The target, a DinB-like domain-containing protein from Bacteroidota: MDITALQFPIGKWSPKGEYTPEEFQERLNILKNIPAEYRALTENLSHEDLQKQYREGSWTIQQLINHVADMHLLHYIRFKHALTETDPNGVVAKIDAWATMEEAKTAPIAFSLQMIEGTHARWTYLIEQMSEEEFQRGYYHPIRQIYIKLIDALDMGAWHAKHHLEHIKLALGK

The starting binder, a nanobody: QVQLVESGGGLVQAGGSLRLSCAASGSLSFAFRMGWYRQAPGKQRELVAAITSHGVIKYADSVKGRFTLSRDNAKNTVYLQMNSLKPEDTAVYYCNVALYKSYWGQGTQVTVSS

Modelled complex:
Amino acid sequence: MDITALQFPIGKWSPKGEYTPEEFQERLNILKNIPAEYRALTENLSHEDLQKQYREGSWTIQQLINHVADMHLLHYIRFKHALTETDPNGVVAKIDAWATMEEAKTAPIAFSLQMIEGTHARWTYLIEQMSEEEFQRGYYHPIRQIYIKLIDALDMGAWHAKHHLEHIKLALGK
Amino acid sequence: QVQLVESGGGLVQAGGSLRLSCAASGSLSFAFRMGWYRQAPGKQRELVAAITSHGVIKYADSVKGRFTLSRDNAKNTVYLQMNSLKPEDTAVYYCNVALYKSYWGQGTQVTVSS
């Protein structure tokens, strides 16, 4: 079994730069709809299920859900920073350190599902207010060492949500 | 495929009325903003009126009270009712549809004679 295929079930993300209207609408629809997919897949999971991993040594389903809630809040904040400041440094996280905090391992997923829904509602409402010029604004990502335009940040958010949804499916044997 | 279909321009006497329409299809069937800009000879293109998918409308000051923008979301069509037309309204009117980029129609001439 290829560990890379388990780690990156839909491949690694990289910036695309330009999008057709169809491609843009697809990413926006993903951000709008995926919170319901997370809820449908996970809200009735038992404690035993929440401890399942998509590979040996990986995060558990509980950690994955809590991680998505945290990171998508950061994604939304990066949009607001890029729209209100000139080429800011993007807020970044040591994601392994965050995911291994006791709080992240034990927090009820109901809290994180609510966060994901609220964040995506505000985030997609903001996107629907943005001008063409605003989508060309961006931020510097210190860990990736690249400048990320908000149009690419939208794509990264849609990828990240799908990426971890696939990890949860793998952990459940689906 | 993205398509914008404009109609309704023409020649009209001052004080008259015209109704412009613009239908968006394909990937622009769910656009964030639809509306109209205009450009007179030798001038910069300027906003006339725009409406968001959430129903927020903005008008240029020069057309408030005379022009009415409306949107039929089911047909993804925007309409500009232009009343009390003045010679200074003479311009090429461009349908504008915004998603993450702006898309423009070919333009339709509106000519208001005195």

The site took in the target's loop and helix from Gly17 to Leu28, a mostly helical stretch from Tyr125 to Gln136, and Ile151. All three binder CDRs met it. Residues are numbered sequentially along each chain, not by an antibody scheme, and every swap was in the binder. All structures and binding effects here were predicted, not measured.

The first variant made two CDR3 swaps, Leu99Phe and Tyr103Asn. Leu99 had rested on target Pro21 and Phe24, while Tyr103 only grazed Pro21. It came out behind the starting design in the prediction, with no reliable pose. Phenylalanine may have been too bulky there, but the two swaps could not be separated.

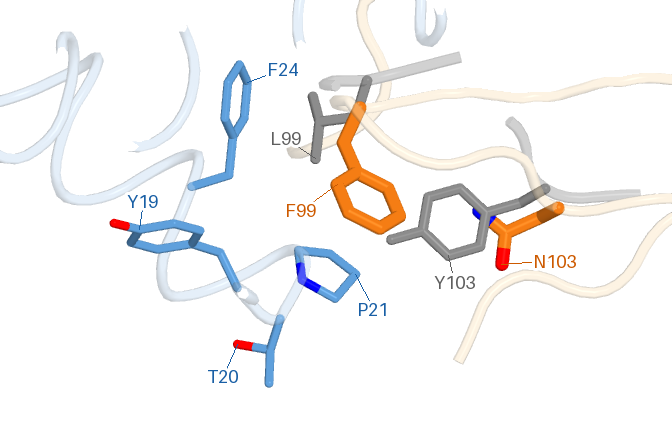
Leu99Phe and Tyr103Asn near target Pro21 and Phe24, with old side chains gray, new ones orange and target residues blue. Dashes in these pictures mark polar contacts in a single prediction; the text counts only contacts that most of the models share.

Next came Leu28Asn and Tyr100Phe. Binder Leu28 had no lasting contact, whereas Tyr100 hydrogen-bonded to the backbone of target Tyr19 and lay against Tyr19, Phe24, Phe135 and Ile151. Predicted binding was weaker, and the binder's placement was uncertain. Phenylalanine lacks tyrosine's hydroxyl, so a lost hydrogen bond was one possible cause.

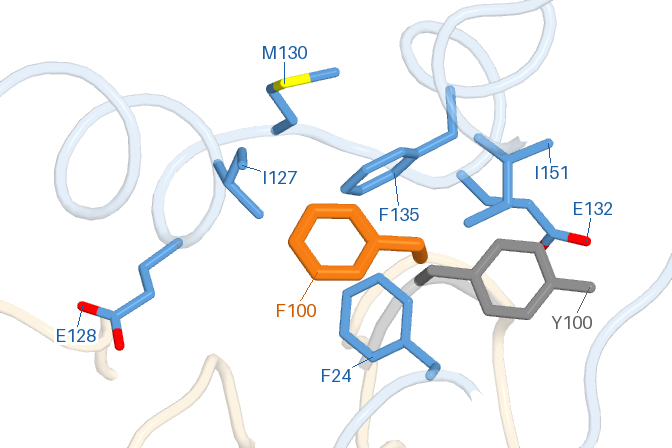
Tyr100Phe, overlaid on the earlier pose, near target Phe24, Phe135 and Ile151.

Leu28Ile and Leu99Glu changed the same noncontacting binder residue and the leucine on target Pro21 and Phe24. The prediction put this variant behind and gave no dependable pose. A carboxylate would probably be costly to bury against those nonpolar rings.

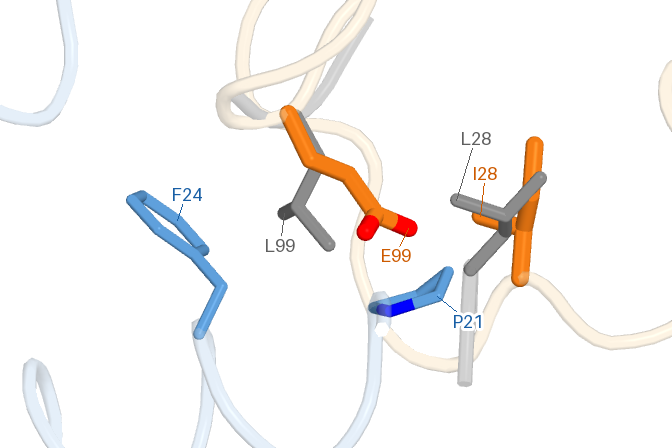
Leu99Glu and Leu28Ile, with target Pro21 and Phe24.

Ser27Gly was paired with Tyr103Leu. In CDR1, Ser27 had touched target Pro21 and hydrogen-bonded to Glu22, and in CDR3 Tyr103 had brushed Pro21. Binding was predicted to be weaker. The new contacts could not be trusted, though glycine lacks serine's hydroxyl and may have loosened the loop.

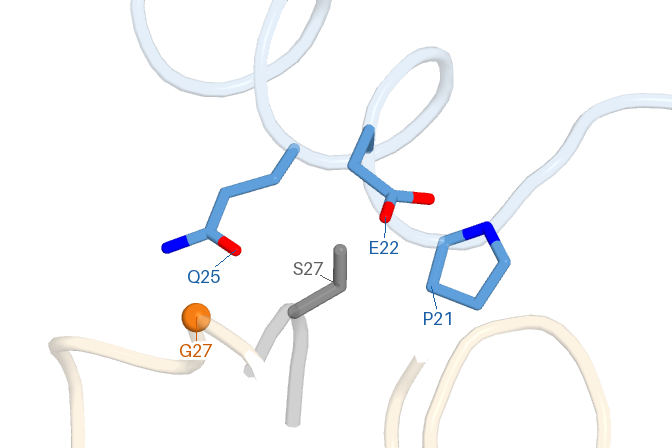
Ser27Gly, overlaid on the earlier pose, beside target Pro21, Glu22 and Gln25.

Phe30Ile and Arg33Ile both fell in CDR1. Phe30 had just reached target Gln25, and Arg33 had hydrogen-bonded to the backbone of target Gln129 and Met130. The variant came out behind in the prediction, leaving the start as the working design. No clear pose emerged, but isoleucine's side chain cannot donate hydrogen bonds as arginine's does, which may have mattered.

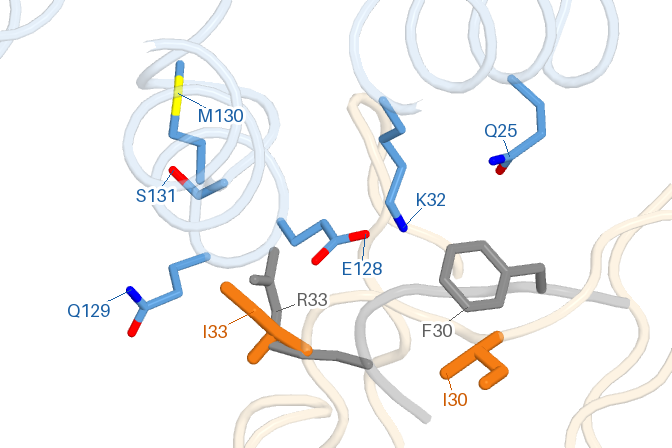
Arg33Ile and Phe30Ile, with target Gln25, Gln129 and Met130.

The next variant combined Phe32Leu in CDR1 with Ala98Gln in CDR3. Phe32 had lain against target Phe24, Leu28, Ile127 and Glu128, while Ala98 had no steady partner. Predicted binding was stronger, and this became the working design. Leu32 sat against target Phe24, Glu128 and Phe135. Gln98 hydrogen-bonded to the backbone of target Met130 and touched Ser131 and Glu132. Binder Ser102 gained a hydrogen bond to Glu132, while binder Lys101 lost contact with it. Glutamine's reach and amide plausibly helped, though neither swap was tested alone.

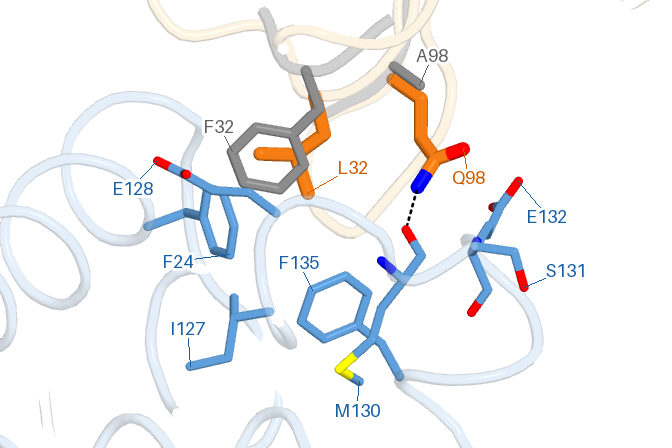
Phe32Leu and Ala98Gln among target Phe24, Glu128, Met130, Ser131, Glu132 and Phe135.

Arg33Tyr and Ser102Asn followed. Arg33 had bonded to the backbone of target Gln129, and Ser102, in CDR3, had held target Glu132 through backbone and side-chain hydrogen bonds. This variant fell far behind in the prediction and had no reliable pose. A stiff tyrosine ring may have been unable to replace arginine's flexible reach, but either swap could have contributed.

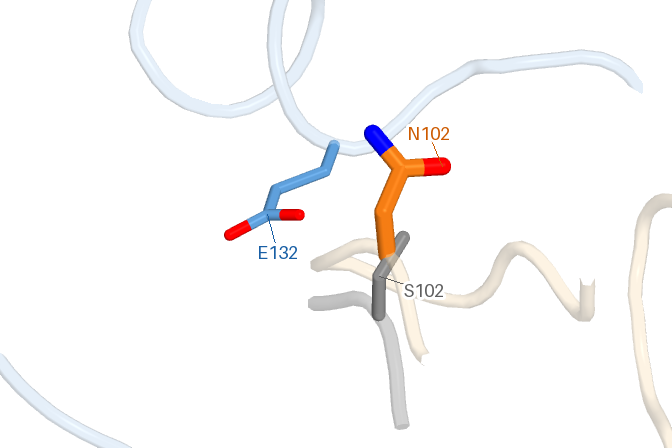
Ser102Asn beside target Glu132.

Ser27Lys and Gln98Thr replaced the serine on target Pro21 and Glu22 and the glutamine spanning target Met130 to Glu132. Predicted binding was far weaker. Neither new residue kept a steady contact, and binder Ser102 lost a hydrogen bond to Glu132, although binder Lys101 touched that residue again. Threonine was probably too short to reach the Met130 backbone.

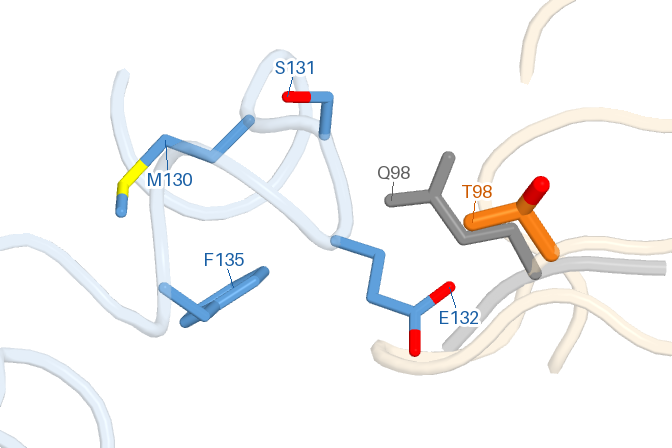
Gln98Thr with target Met130, Ser131 and Glu132.

Leu99Val and Tyr100Trp changed neighbors in CDR3. Leu99 had covered target Pro21 and Phe24. Tyr100 had nestled among target Tyr19, Phe24, Phe135 and Ile151, bonding to Glu18 and the Tyr19 backbone. The pair came out ahead in the prediction and was carried forward. Val99 kept leucine's contacts, and Trp100 kept tyrosine's except the Glu18 bond. Binder Phe30 took over from Ser27 against target Pro21 and Glu22. The larger indole may have filled the hydrophobic patch better while still donating a hydrogen bond, with valine perhaps making room.

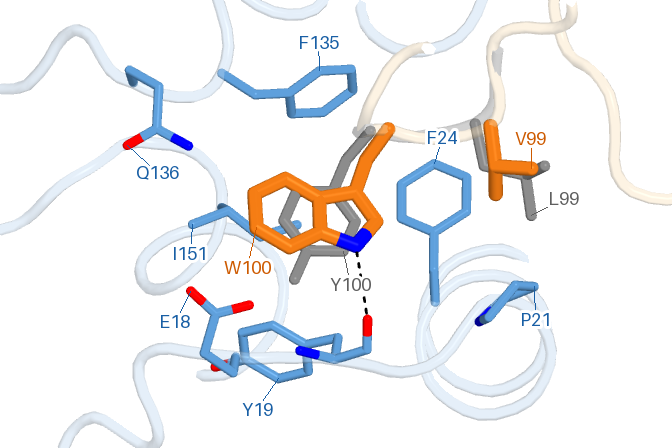
Tyr100Trp and Leu99Val among target Glu18, Tyr19, Pro21, Phe24, Phe135 and Ile151.

Ser102Asn was then tried with Thr52Asn in CDR2. Thr52 had no regular contact, and Ser102 now held target Glu132 only through its backbone. Predicted binding strengthened, and both swaps joined the working design. Asn52 merely grazed target Gln129, while Asn102 kept the backbone bond and added a side-chain bond to Glu132. Binder Arg33 gained bonds to the backbone of target Glu128 and Met130. This fuller polar network likely helped, and it made Arg33Tyr the likelier culprit in the earlier pairing.

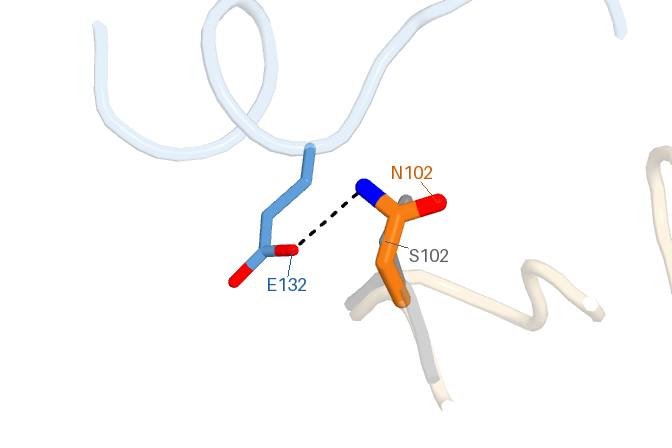
Ser102Asn next to target Glu132.

Phe30Gly came with Ser53Val. Phe30 had stretched across target Pro21, Glu22 and Gln25, and Ser53, in CDR2, had skimmed target Glu128. The prediction came out about level, so neither swap was kept. Gly30 retained only a faint touch on Gln25, while Val53 settled against Glu128. Either the ring contributed little or valine offset its loss.

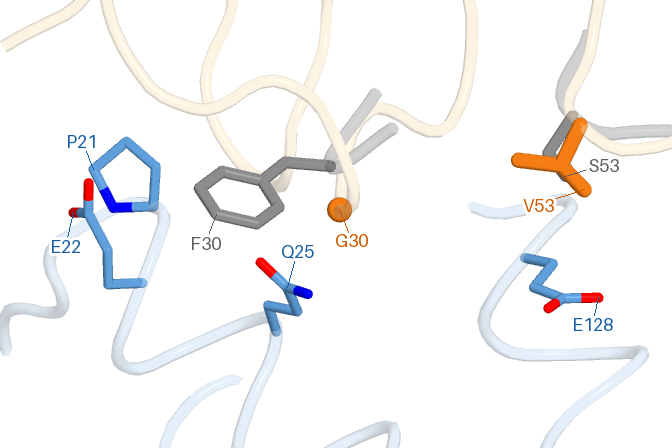
Phe30Gly and Ser53Val, with target Pro21, Glu22, Gln25 and Glu128.

Another variant removed the same ring with Phe30Gly and added Met34Ser, at a CDR1 position without steady target contact. Predicted binding was essentially unchanged, and the working design stood. Gly30 again only brushed target Gln25, and Ser34 found no partner. With no new contact to compensate, the ring appeared dispensable.

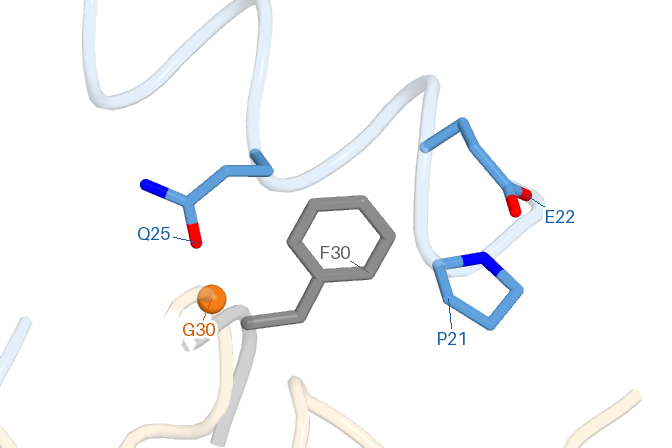
Phe30Gly facing target Pro21, Glu22 and Gln25.

Phe30Pro and Gln98Arg replaced that ring and the glutamine that bonded to the target's Met130 backbone and touched Ser131. The variant came out far behind in the prediction. Pro30 scarcely reached target Gln25. Arg98 kept glutamine's contacts, but binder Arg33 lost its bonds to target Glu128 and Met130. Proline may have distorted CDR1, or a second arginine near Met130 may have crowded and repelled the first.

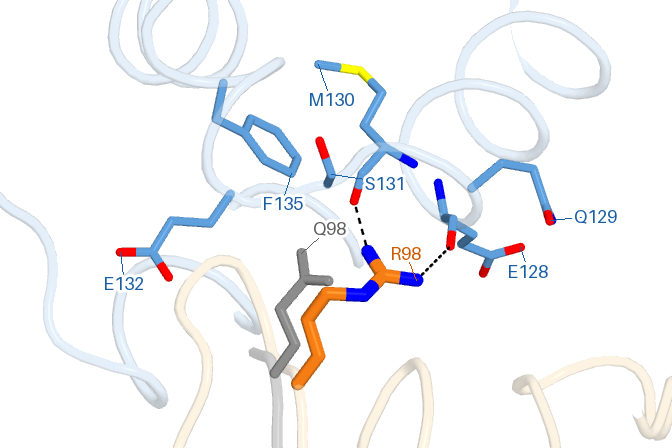
Gln98Arg with target Glu128 through Glu132 and Phe135.

Gln98Ile and Trp100Phe altered the same glutamine and the tryptophan that bonded to target Tyr19 and covered the patch around Phe24. Predicted binding was much weaker, with no trustworthy pose. Neither new side chain can donate a hydrogen bond, so links to the target's backbone were probably lost at both positions.

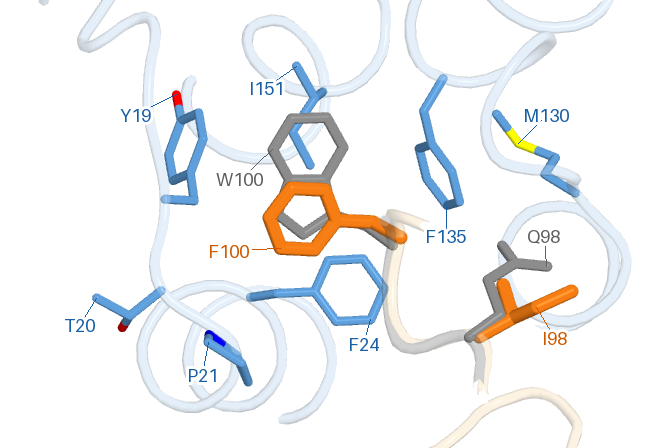
Trp100Phe and Gln98Ile among target Tyr19, Phe24, Met130, Phe135 and Ile151.

Trp100Asn and Lys101Tyr replaced that tryptophan and the adjacent lysine, which had formed a salt bridge with target Glu18 and leaned on Glu132. The prediction placed this variant far behind and left its pose unresolved. Asparagine likely covered too little of the hydrophobic patch, and tyrosine offered no charge to pair with Glu18.

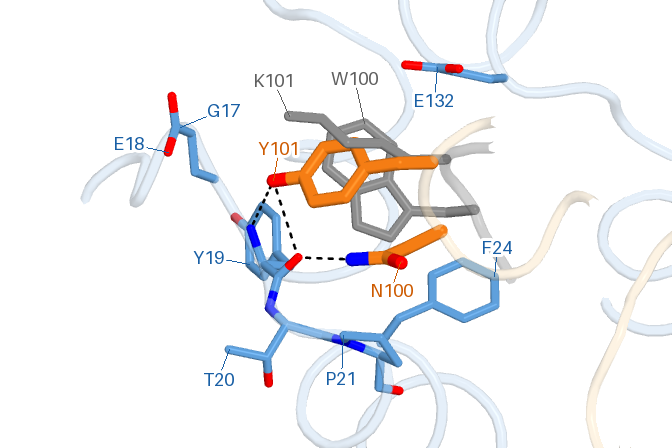
Trp100Asn and Lys101Tyr near target Glu18, Tyr19, Phe24 and Glu132.

Phe30Leu was combined with Tyr103Glu. Phe30 had contacted target Pro21, Glu22 and Gln25, and Tyr103 by now rested on Pro21. Predicted binding was weaker, and the swaps were dropped. Leu30 preserved the ring's contacts, but Glu103 had no steady partner, and binder Arg33 lost its bond to target Glu128. Since position 30 had tolerated glycine, Glu103 seemed the likelier cause, giving up packing and adding negative charge near an acidic site.

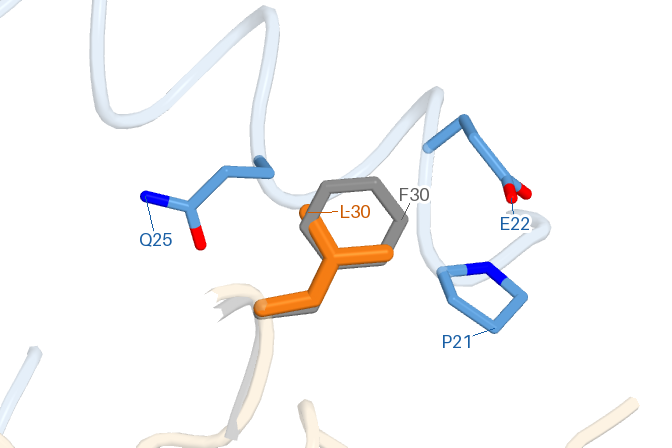
Phe30Leu against target Pro21, Glu22 and Gln25.

The best design overall carried Phe32Leu, Thr52Asn, Ala98Gln, Leu99Val, Tyr100Trp and Ser102Asn. It came out far ahead of the start in the prediction, with a confidently modelled interface.

Its sequence: QVQLVESGGGLVQAGGSLRLSCAASGSLSFALRMGWYRQAPGKQRELVAAINSHGVIKYADSVKGRFTLSRDNAKNTVYLQMNSLKPEDTAVYYCNVQVWKNYWGQGTQVTVSS

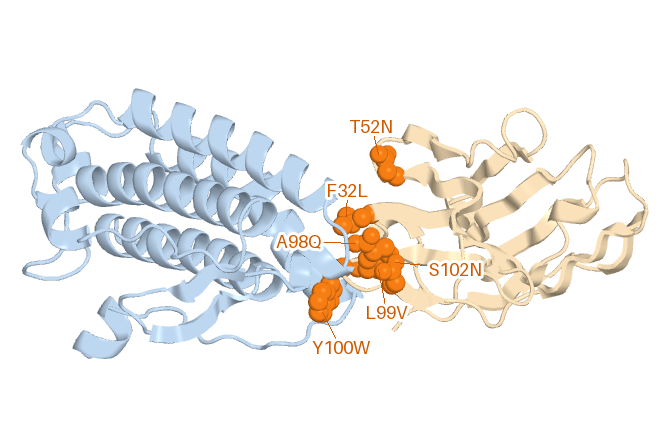
The final complex, with the target pale blue, the binder pale orange and side chains that differ from the start as orange spheres.

Against this target, the predictions favored a hydrophobic center ringed by hydrogen bonds, many of them to the target's backbone. Because swaps came in pairs, preferences at single positions remain inferences. At the center, binder position 100 did best as a large aromatic with a hydrogen-bond donor, covering target Tyr19, Phe24, Phe135 and Ile151. Modest aliphatic side chains at binder positions 32 and 99 completed the packing around Phe24.

Around that center, the predictions favored binder Gln98 and Arg33 reaching the target backbone at and near Met130, and binder Asn102 bonding to target Glu132. The best design also retained Lys101 opposite target Glu18, Tyr103 on target Pro21, and His54, which was never varied, on target Tyr125 and Glu128. Binder position 30 seemed to need little despite its contacts.

The predictions argued against variants that put phenylalanine or glutamate at binder position 99, removed either the ring or the donor at 100, exchanged Gln98 for a branched or positively charged side chain, or gave up Arg33, Lys101 or Tyr103.